# Fitting an antibody to a HeH/LEM domain-containing protein

A loop lysine stands out at this site, touched by both chains of the starting antibody Fv. It belongs to the target, a HeH/LEM domain-containing protein from Bacillaceae.

Target sequence: MSNTLKVEEIKEKLTAAGISFDEKMKKEDLLRLLEDSTQNENDATSSEETAPVVEPKKKYVVVHDFKDLKDGTVYIKGDIYPRKADAVVDEERVKELSSTKNKIGRVLIQEQE

Starting antibody: VH: QVQLQQSGAELARPGASVKLSCKASGYTFTDSSINWVKQRTGQGLEWIGEIIPVNGRTYYNEKFKGKATLTADKSSSTAYMQLSSLTSEDSAVYFCTRGGDLLTSSSDDEDYWGQGTLVTVSA VL: QAVVTQESALTTSPGETVTLTCRSSTGDVRSYLGANWVQEKPDHLFTGLIGGTSNRDPGVPARFSGSLIGDKAALTITGAQTEDEAIYFCALESPTSWVFGGGTKLTVL

Predicted structure:
């Protein structure tokens, strides 16, 4: 099939697709780049999905003073558990701290909100 | 089997420093803290301080700040206590202990005591 | 700073029940993380008995139990034996410190 597209039309299509190209590229190279981009159009749709749902990380309030032996962090009543806002919460640890079955015999944290 | 093996007796002069060791075995050293305790005849037990081996964090009895320095070496599973500026008041038996984790429901987490290290400070 | 008080000495007989107590000058022991009990036998032989007020360490005979009695911590020996003759220390644990009691000398005659 004859390619009747002008260089400027190819560049316009590449620009509309958000594809970088060298202004000095040959028409054949620009057309190849455009053909490659049309084969990959569906790959770009996955990046335009809805924004990730940002769920608030679960936070817990300290209701009885304690020390976490994992790192020696001291928690005082009213503090937020875990101390680092981005820390991964170990669910088994939270279960122990939220129950009376620990050796202190007290609920130490409870879910905030 | 958990063991805390302490270093041998120390004889020191006033003003010197000594460094006591406590080698742990039979458990994961970084999962528990190590506490140090002083026993003088007729004075009972005094808590000196605690070290958390995973990150080297320490807590001290105010009475022993400036006297005792706690460190740990994770690669050898060994805790250390240095006593500085020794006086006759520092003559005692010193113990390392591993306390259980109070935040767990497991009954398998025990307290263990080392055999003690005698420090004698004499002019 | 807290002062932790224990009976200085108690005497019992084999087969009897004896209770040792541990109180804090700052008030109710429930304000602490727990009361720990340790036994000292001759030549500085320390054995942990109770952690977290009532949690018997593994291998500790069942005759030893920890509890609260009013605002005090307690160690009860149900059916004392001659080998229980020892000094018993309590230690009250807070997040950053421990305070030992003076120890109770238990004599079993």
């Amino acid at each position: 099939m004859s390619n009747t597209l002008k260089v400027e039309e190819i560049k316009e299509k590449l620009t509309a697709a958000g594809i970088s190209f060298d202004e000095k590229m040959k028409k054949e190279d620009l057309l190849r780049l455009l053909e490659d981009s049309t084969q990959n159009e569906n790959d770009a749709t996955s990046s335009e999905e809805t924004a990730p749902v940002v769920e608030p990380k679960k936070k817990y309030v300290v209701v009885h003073d304690f020390k976490d032996l994992k790192d020696g962090t001291v928690y005082i009543k009213g503090d937020i558990y875990p101390r680092k806002a981005d820390a991964v919460v170990d669910e088994e640890r939270v279960k122990e701290l939220s129950s009376t079955k620990n050796k202190i015999g007290r609920v130490l944290i409870q879910e905030q909100e | 089997q958990v063991q805390l093996q302490q270093s041998g007796a120390e004889l020191a002069r006033p003003g010197a420093s000594v460094k006591l060791s406590c080698k742990a075995s039979g458990y994961t050293f970084t999962d528990s803290s190590i506490n140090w305790v002083k026993q003088r005849t007729g004075q009972g037990l005094e808590w000196i301080g605690e070290i958390i081996p995973v990150n080297g964090r320490t807590y001290y009895n105010e009475k022993f700040k400036g006297k005792a320095t706690l460190t740990a070496d994770k690669s050898s599973s060994t805790a250390y206590m240095q006593l500085s500026s020794l006086t006759s008041e520092d003559s005692a038996v010193y113990f390392c202990t591993r306390g259980g984790d109070l935040l767990t429901s497991s009954s398998d987490d025990e307290d263990y005591w080392g055999q003690g290290t005698l420090v004698t400070v004499s002019a | 700073q807290a002062v932790v008080t224990q009976e200085s000495a108690l005497t019992t007989s084999p087969g009897e029940t004896v209770t040792l107590t541990c109180r804090s000058s700052t008030g109710d022991v429930r304000s602490y993380l727990g009361a720990n009990w340790v036994q000292e036998k001759p030549d500085h032989l320390f054995t942990g008995l109770i952690g977290g007020t009532s949690n018997r360490d593994p291998g500790v005979p069942a005759r030893f139990s920890g509890s609260l009695i009013g605002d005090k911590a307690a160690l009860t020996i149900t059916g004392a034996q001659t080998e229980d003759e020892a000094i018993y220390f309590c230690a009250l644990e807070s997040p950053t410190s421990w305070v030992f009691g003076g120890g109770t000398k238990l004599t079993v005659l």

Residues are numbered sequentially along each chain, not by an antibody convention. All structures here are predictions, and every shift in binding is computed from them rather than measured.

That lysine is target Lys103, met by heavy-chain CDR-H3 and light-chain CDR-L2. The antibody also covers the strands and turn from target Phe66 to Val74, and a helix carrying target Arg93. Each trial modifies the incumbent, the best design so far.

## CDR-H2, CDR-H3 and their light-chain neighbours

What does heavy-chain p.Val54Asp/p.Leu103Tyr do? Computed binding goes down. In the incumbent, heavy-chain Leu103 rests against target Phe66, Asp68, Arg93 and Leu97, while heavy-chain Val54 grazes target Lys70 and Asp71. The variant cannot be placed reliably. Tyrosine may be too bulky, or the new aspartate may repel target Asp71.

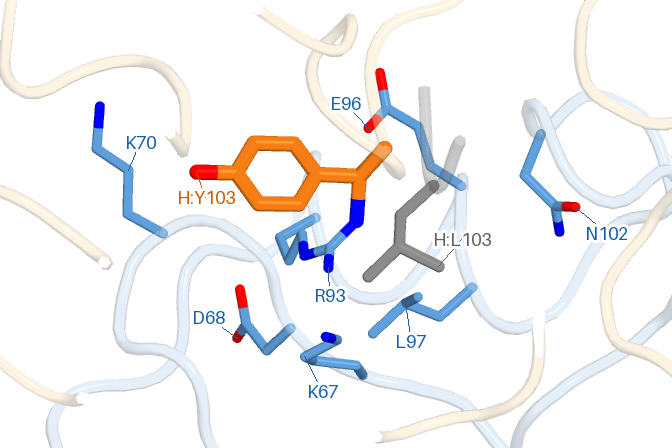
Heavy-chain p.Leu103Tyr, with the old side chain gray, the new one orange, and target residues including Asp68, Arg93 and Leu97 blue. In every panel, a dashed line is a polar contact in that particular model; the text counts only contacts that most of the models share.

How does heavy-chain p.Asp109Gln fare with light-chain p.Leu33Phe? The pair makes a poorer predicted binder, with no dependable pose. The backbone of heavy-chain Asp109 hydrogen-bonds to target Lys103, and light-chain Leu33 in CDR-L1 lies against target Phe66 and Ile104. A rigid ring may fit that hydrophobic patch badly, though either change could be responsible.

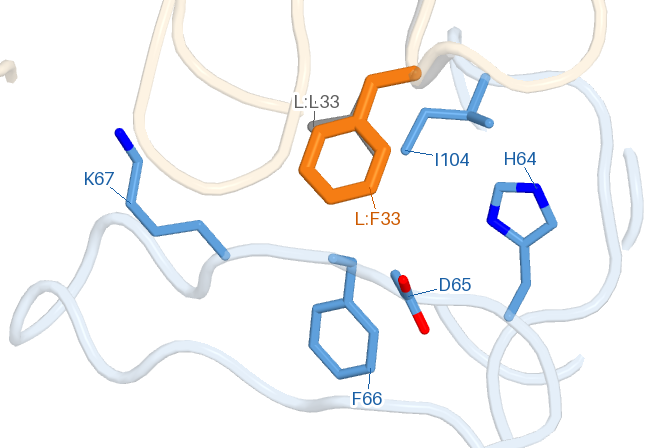
Light-chain p.Leu33Phe beside target Phe66 and Ile104.

What follows from heavy-chain p.Glu50Val with light-chain p.Asn55Glu? Computed binding falls. The incumbent has a salt bridge from heavy-chain Glu50 to target Lys67, and light-chain Asn55 hydrogen-bonds to the backbone of target Lys103. The new contacts are uncertain, but valine cannot form a salt bridge, and a glutamate near target Lys103 evidently does not rescue the pair.

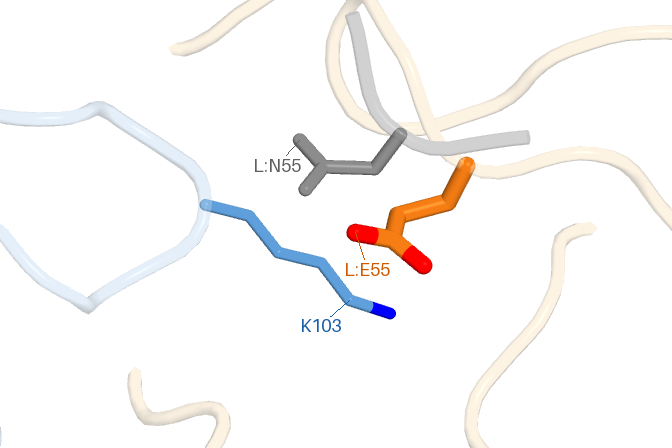
Light-chain p.Asn55Glu next to target Lys103.

And heavy-chain p.Arg57Asn alone? It lowers computed binding. This CDR-H2 arginine hydrogen-bonds to target Thr73 and to the backbone of target Asp71 and Gly72. Asparagine is probably too short to span that turn, although the variant yields no trustworthy structure to check.

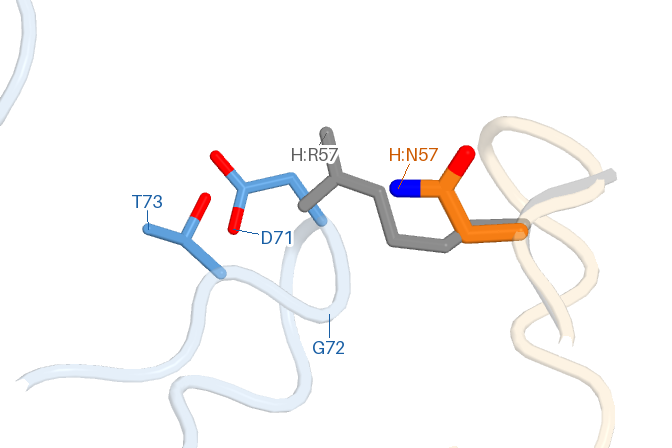
Heavy-chain p.Arg57Asn with target Asp71, Gly72 and Thr73.

## CDR-H3 and CDR-L1 around target Phe66 and Lys103

What happens with heavy-chain p.Gly100Ile? Computed binding goes up, and this variant becomes the incumbent. The glycine only brushes target Leu69, whereas isoleucine packs against target Lys103, plausibly using the hydrocarbon part of the lysine. Heavy-chain Asp101 gains a backbone hydrogen bond to that lysine too. These gains appear to outweigh two losses: the salt bridge from heavy-chain Asp101 to target Arg93, and the hydrogen bond from heavy-chain Thr104 to target Glu96.

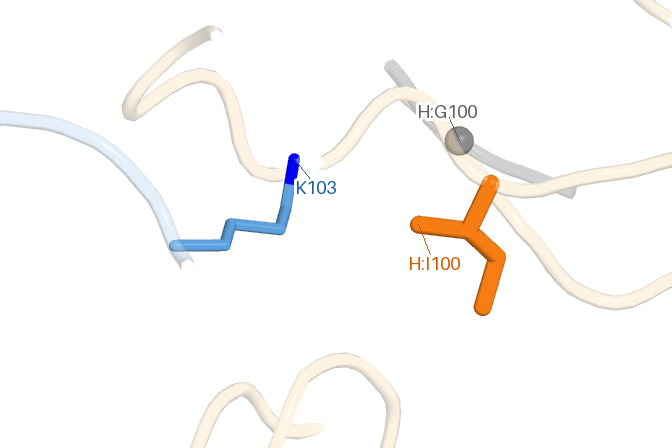
Heavy-chain p.Gly100Ile beside target Lys103.

Where does heavy-chain p.Leu103Ala with light-chain p.Leu33Ile lead? To a far better predicted binder, and both changes are carried forward. The alanine keeps the leucine's contact with target Phe66, gives up its other packing, and hydrogen-bonds through its backbone to target Arg93. Light-chain Leu33 touches only target Ile104 going into this trial, while isoleucine also reaches target Asp65, Phe66 and Lys67.

Elsewhere, the heavy chain gains packing on target Leu69 and Lys70, but loses hydrogen bonds to target Asp71 and Gly72 and the contact of its Ile100 with target Lys103. The smaller alanine may let the antibody settle differently, but neither change can be credited alone.

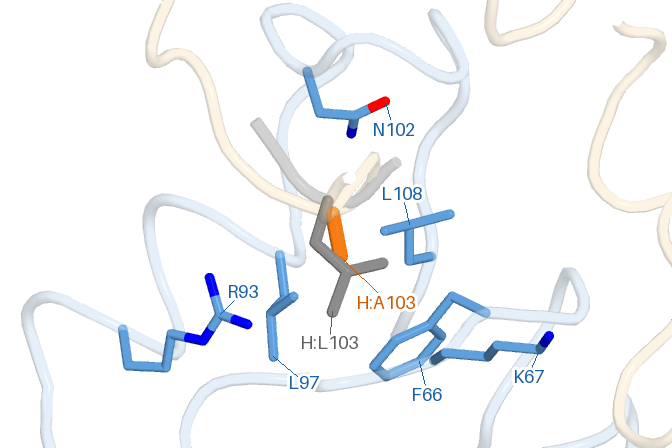
Heavy-chain p.Leu103Ala among target Phe66, Arg93 and Leu97.

What comes of heavy-chain p.Ser105Lys with light-chain p.Ile33Lys? Computed binding drops sharply, and no clear arrangement emerges. In the incumbent, the backbone of heavy-chain Ser105 hydrogen-bonds to target Glu96, and light-chain Ile33 covers the patch around target Phe66. Lysine on that patch would probably bury a positive charge near target Lys67, though the heavy-chain change may also cost something.

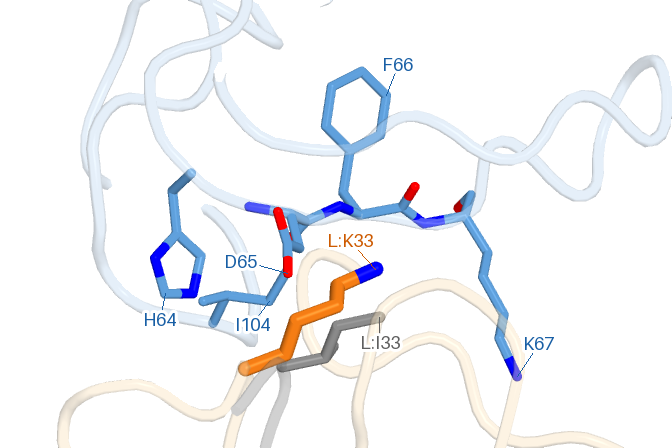
Light-chain p.Ile33Lys with target Phe66, Lys67 and Ile104.

How does heavy-chain p.Gly99Glu/p.Leu102Pro compare? It is a poorer predicted binder. Glutamate forms a salt bridge with target Lys67, where glycine hardly touches target Leu69. Heavy-chain Leu102, however, packs against target Lys103 and Ile104 and pairs backbone to backbone with both. Proline keeps the bond to target Ile104 and adds packing on target Lys67 and Leu69, but loses its hold on target Lys103.

Heavy-chain Asp101 and Ala103 also lose their hydrogen bonds to target Leu69 and Arg93. Proline lacks a backbone NH, and the disturbed pairing may cost more than the salt bridge returns.

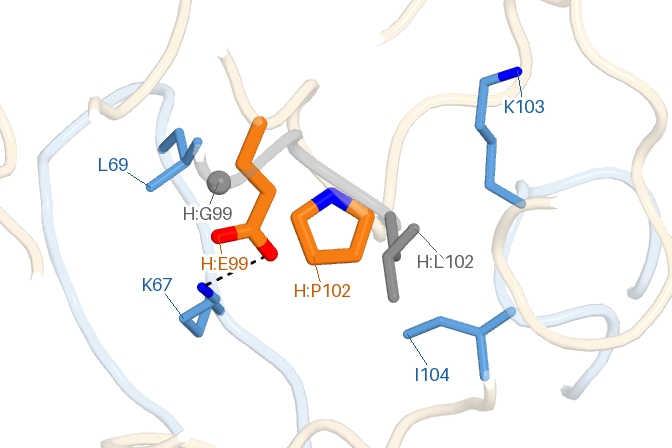
Heavy-chain p.Gly99Glu/p.Leu102Pro with target Lys67, Leu69, Lys103 and Ile104.

What about heavy-chain p.Leu102Ile/p.Asp109Ser? Computed binding goes down steeply. Isoleucine still packs against target Lys103 and Ile104, but loses the backbone bond to the latter. Heavy-chain position 109 only skims target Lys103 before and after, and heavy-chain contacts with target Leu69, Lys70 and Gly72 are lost elsewhere. Branching close to the backbone may distort CDR-H3, though the contacts do not fully explain so large a fall.

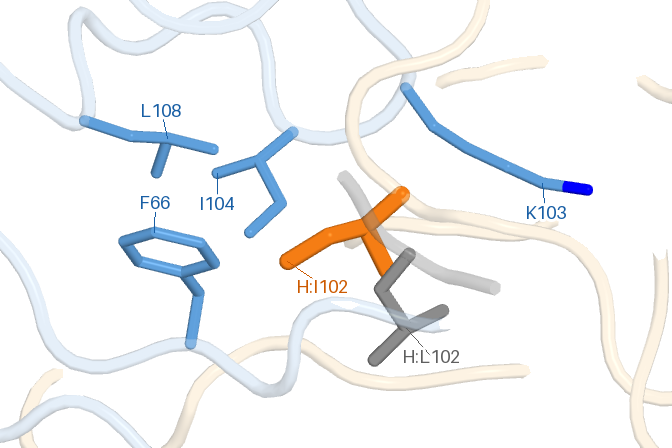
Heavy-chain p.Leu102Ile near target Phe66, Lys103 and Ile104.

## Around target Lys67, Leu69 and Lys103

What is the effect of light-chain p.Glu93Tyr? Computed binding declines. This CDR-L3 glutamate lies against target Lys67 and forms a salt bridge with it, while tyrosine makes no lasting target contact. CDR-H2 both gains and loses contacts, so the missing charge pair is the simplest explanation.

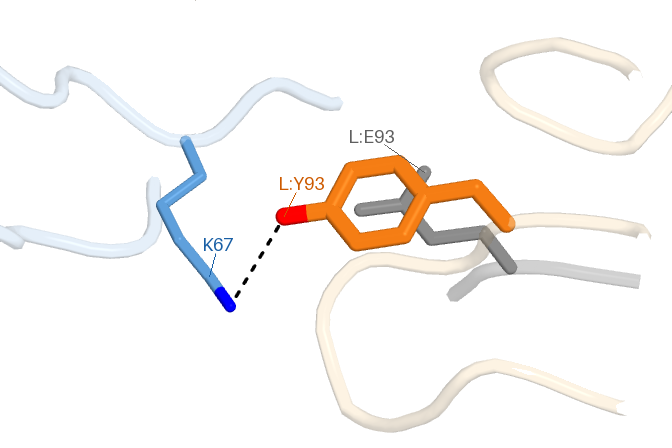
Light-chain p.Glu93Tyr beside target Lys67.

How does heavy-chain p.Asp101Tyr/p.Ser106Gln turn out? The result is a far poorer predicted binder whose placement is unresolved. Heavy-chain Asp101 sits near the like charge of target Asp68, but it also packs on target Leu69 and hydrogen-bonds to its backbone. The backbone of heavy-chain Ser106 bonds to target Lys103. Larger side chains may disrupt these contacts, outweighing any relief from repulsion.

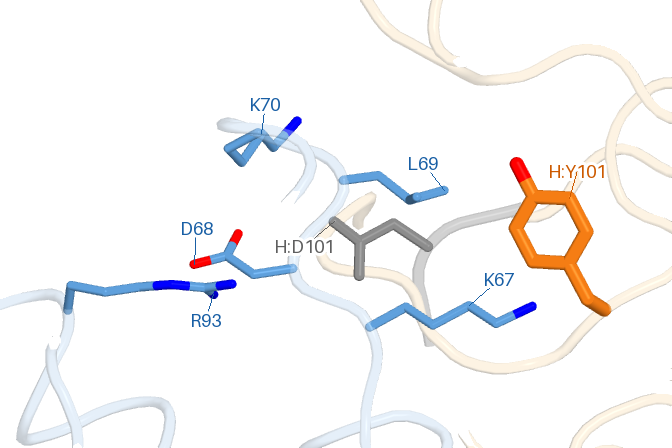
Heavy-chain p.Asp101Tyr with target Asp68, Leu69 and Arg93.

What does light-chain p.Gly52Asp bring? A large fall in computed binding. This CDR-L2 glycine scarcely meets target Lys103, and the variant has no reliable pose, so contacts explain little. The position may lack room for a charged side chain or depend on glycine's flexibility.

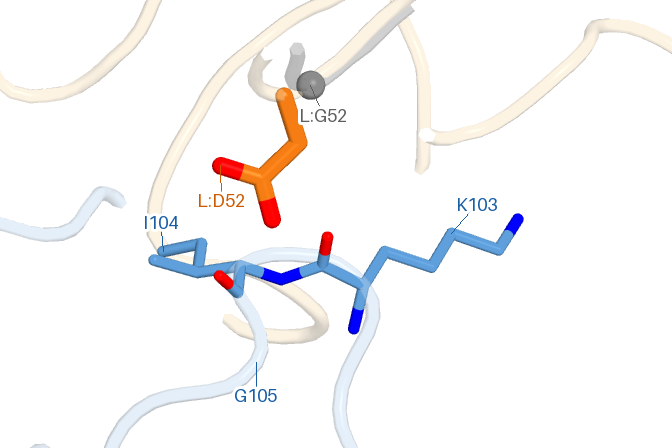
Light-chain p.Gly52Asp near target Lys103, Ile104 and Gly105.

## The target Asp71 turn and the surrounding surface

How does heavy-chain p.Val54Pro/p.Asp109Ser perform? Computed binding is much lower. Heavy-chain Val54 now packs against target Lys70 and Asp71, while heavy-chain Asp109 only grazes target Lys103. The variant's contacts cannot be established. Proline may bend CDR-H2, or the aspartate may help shape CDR-H3, since every trial replacing it fares worse.

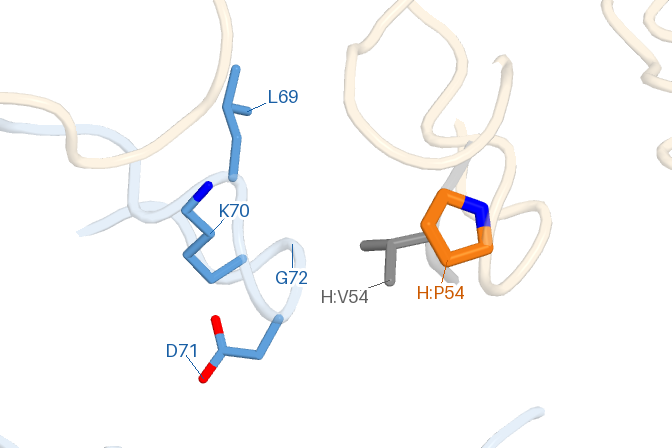
Heavy-chain p.Val54Pro beside target Lys70 and Asp71.

What results from heavy-chain p.Thr30Met/p.Ala103Glu? A much poorer predicted binder, without a settled pose. Heavy-chain Thr30 in CDR-H1 has only marginal contact with target Leu69, whereas heavy-chain Ala103 meets target Phe66 and Arg93. Glutamate may crowd that space and bring negative charge near target Asp68, though the methionine cannot be ruled out.

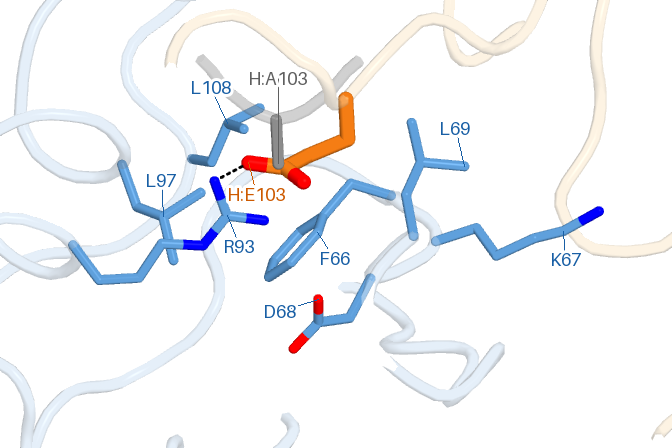
Heavy-chain p.Ala103Glu among target Phe66, Asp68 and Arg93.

What does heavy-chain p.Val54Ile do with light-chain p.Asn55Tyr? Computed binding rises, and both changes are kept. Isoleucine packs on target Asp71, without valine's contact with target Lys70. Tyrosine stays against target Lys103 but gives up asparagine's hydrogen bond. The backbone of light-chain Ile33 gains a bond to target His64, while heavy-chain Ser33 loses touch with target Leu69. A ring may cover the lysine better, but the contacts do not reveal which change helps.

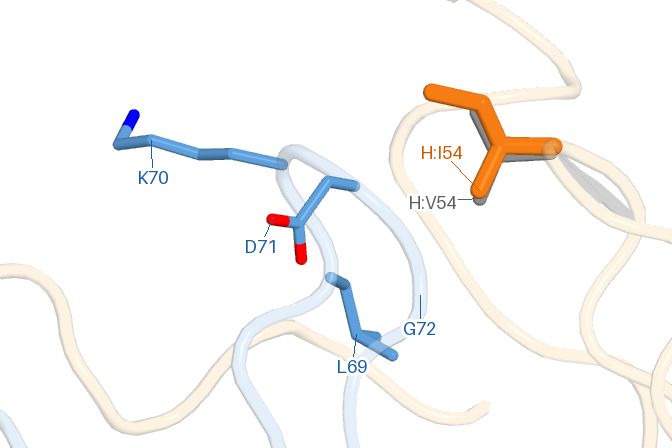
Heavy-chain p.Val54Ile with target Lys70, Asp71 and Gly72.

## The whole interface

The best design carries heavy-chain p.Val54Ile/p.Gly100Ile/p.Leu103Ala and light-chain p.Leu33Ile/p.Asn55Tyr. It is a far better predicted binder than the start, and its interface is modelled with confidence.

Final antibody: VH: QVQLQQSGAELARPGASVKLSCKASGYTFTDSSINWVKQRTGQGLEWIGEIIPINGRTYYNEKFKGKATLTADKSSSTAYMQLSSLTSEDSAVYFCTRGIDLATSSSDDEDYWGQGTLVTVSA VL: QAVVTQESALTTSPGETVTLTCRSSTGDVRSYIGANWVQEKPDHLFTGLIGGTSYRDPGVPARFSGSLIGDKAALTITGAQTEDEAIYFCALESPTSWVFGGGTKLTVL

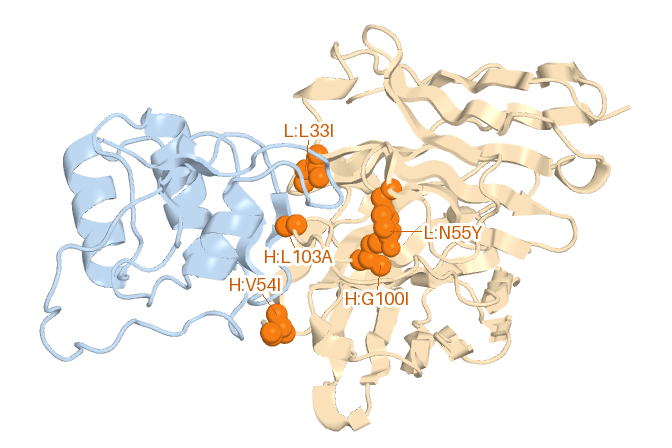
The final complex, with the target pale blue, the binder pale orange and side chains differing from the start as orange spheres.

At target Lys103 and Ile104, the predictions favor backbone pairing through heavy-chain Leu102 and Thr104, with nonpolar packing from heavy-chain Ile100, the only gain traced to a single change. Paired changes support a small residue at heavy-chain 103 and isoleucine at light-chain 33 around target Phe66, along with isoleucine at heavy-chain 54 and tyrosine at light-chain 55.

They also favor acidic partners for target Lys67 at heavy-chain 50 and light-chain 93, aspartate at heavy-chain 101, and the long heavy-chain Arg57, which ends up against target Asp36 and Gln39.

They disfavor large rings or charges at heavy-chain 103 and light-chain 33, proline or aspartate at heavy-chain 54, and replacing heavy-chain Leu102 or Asp109, although all these warnings come from paired changes. Acidic residues at light-chain 52 or 55 are also best avoided: in these predictions, target Lys103 seems better served by packing and backbone hydrogen bonds than by added negative charge.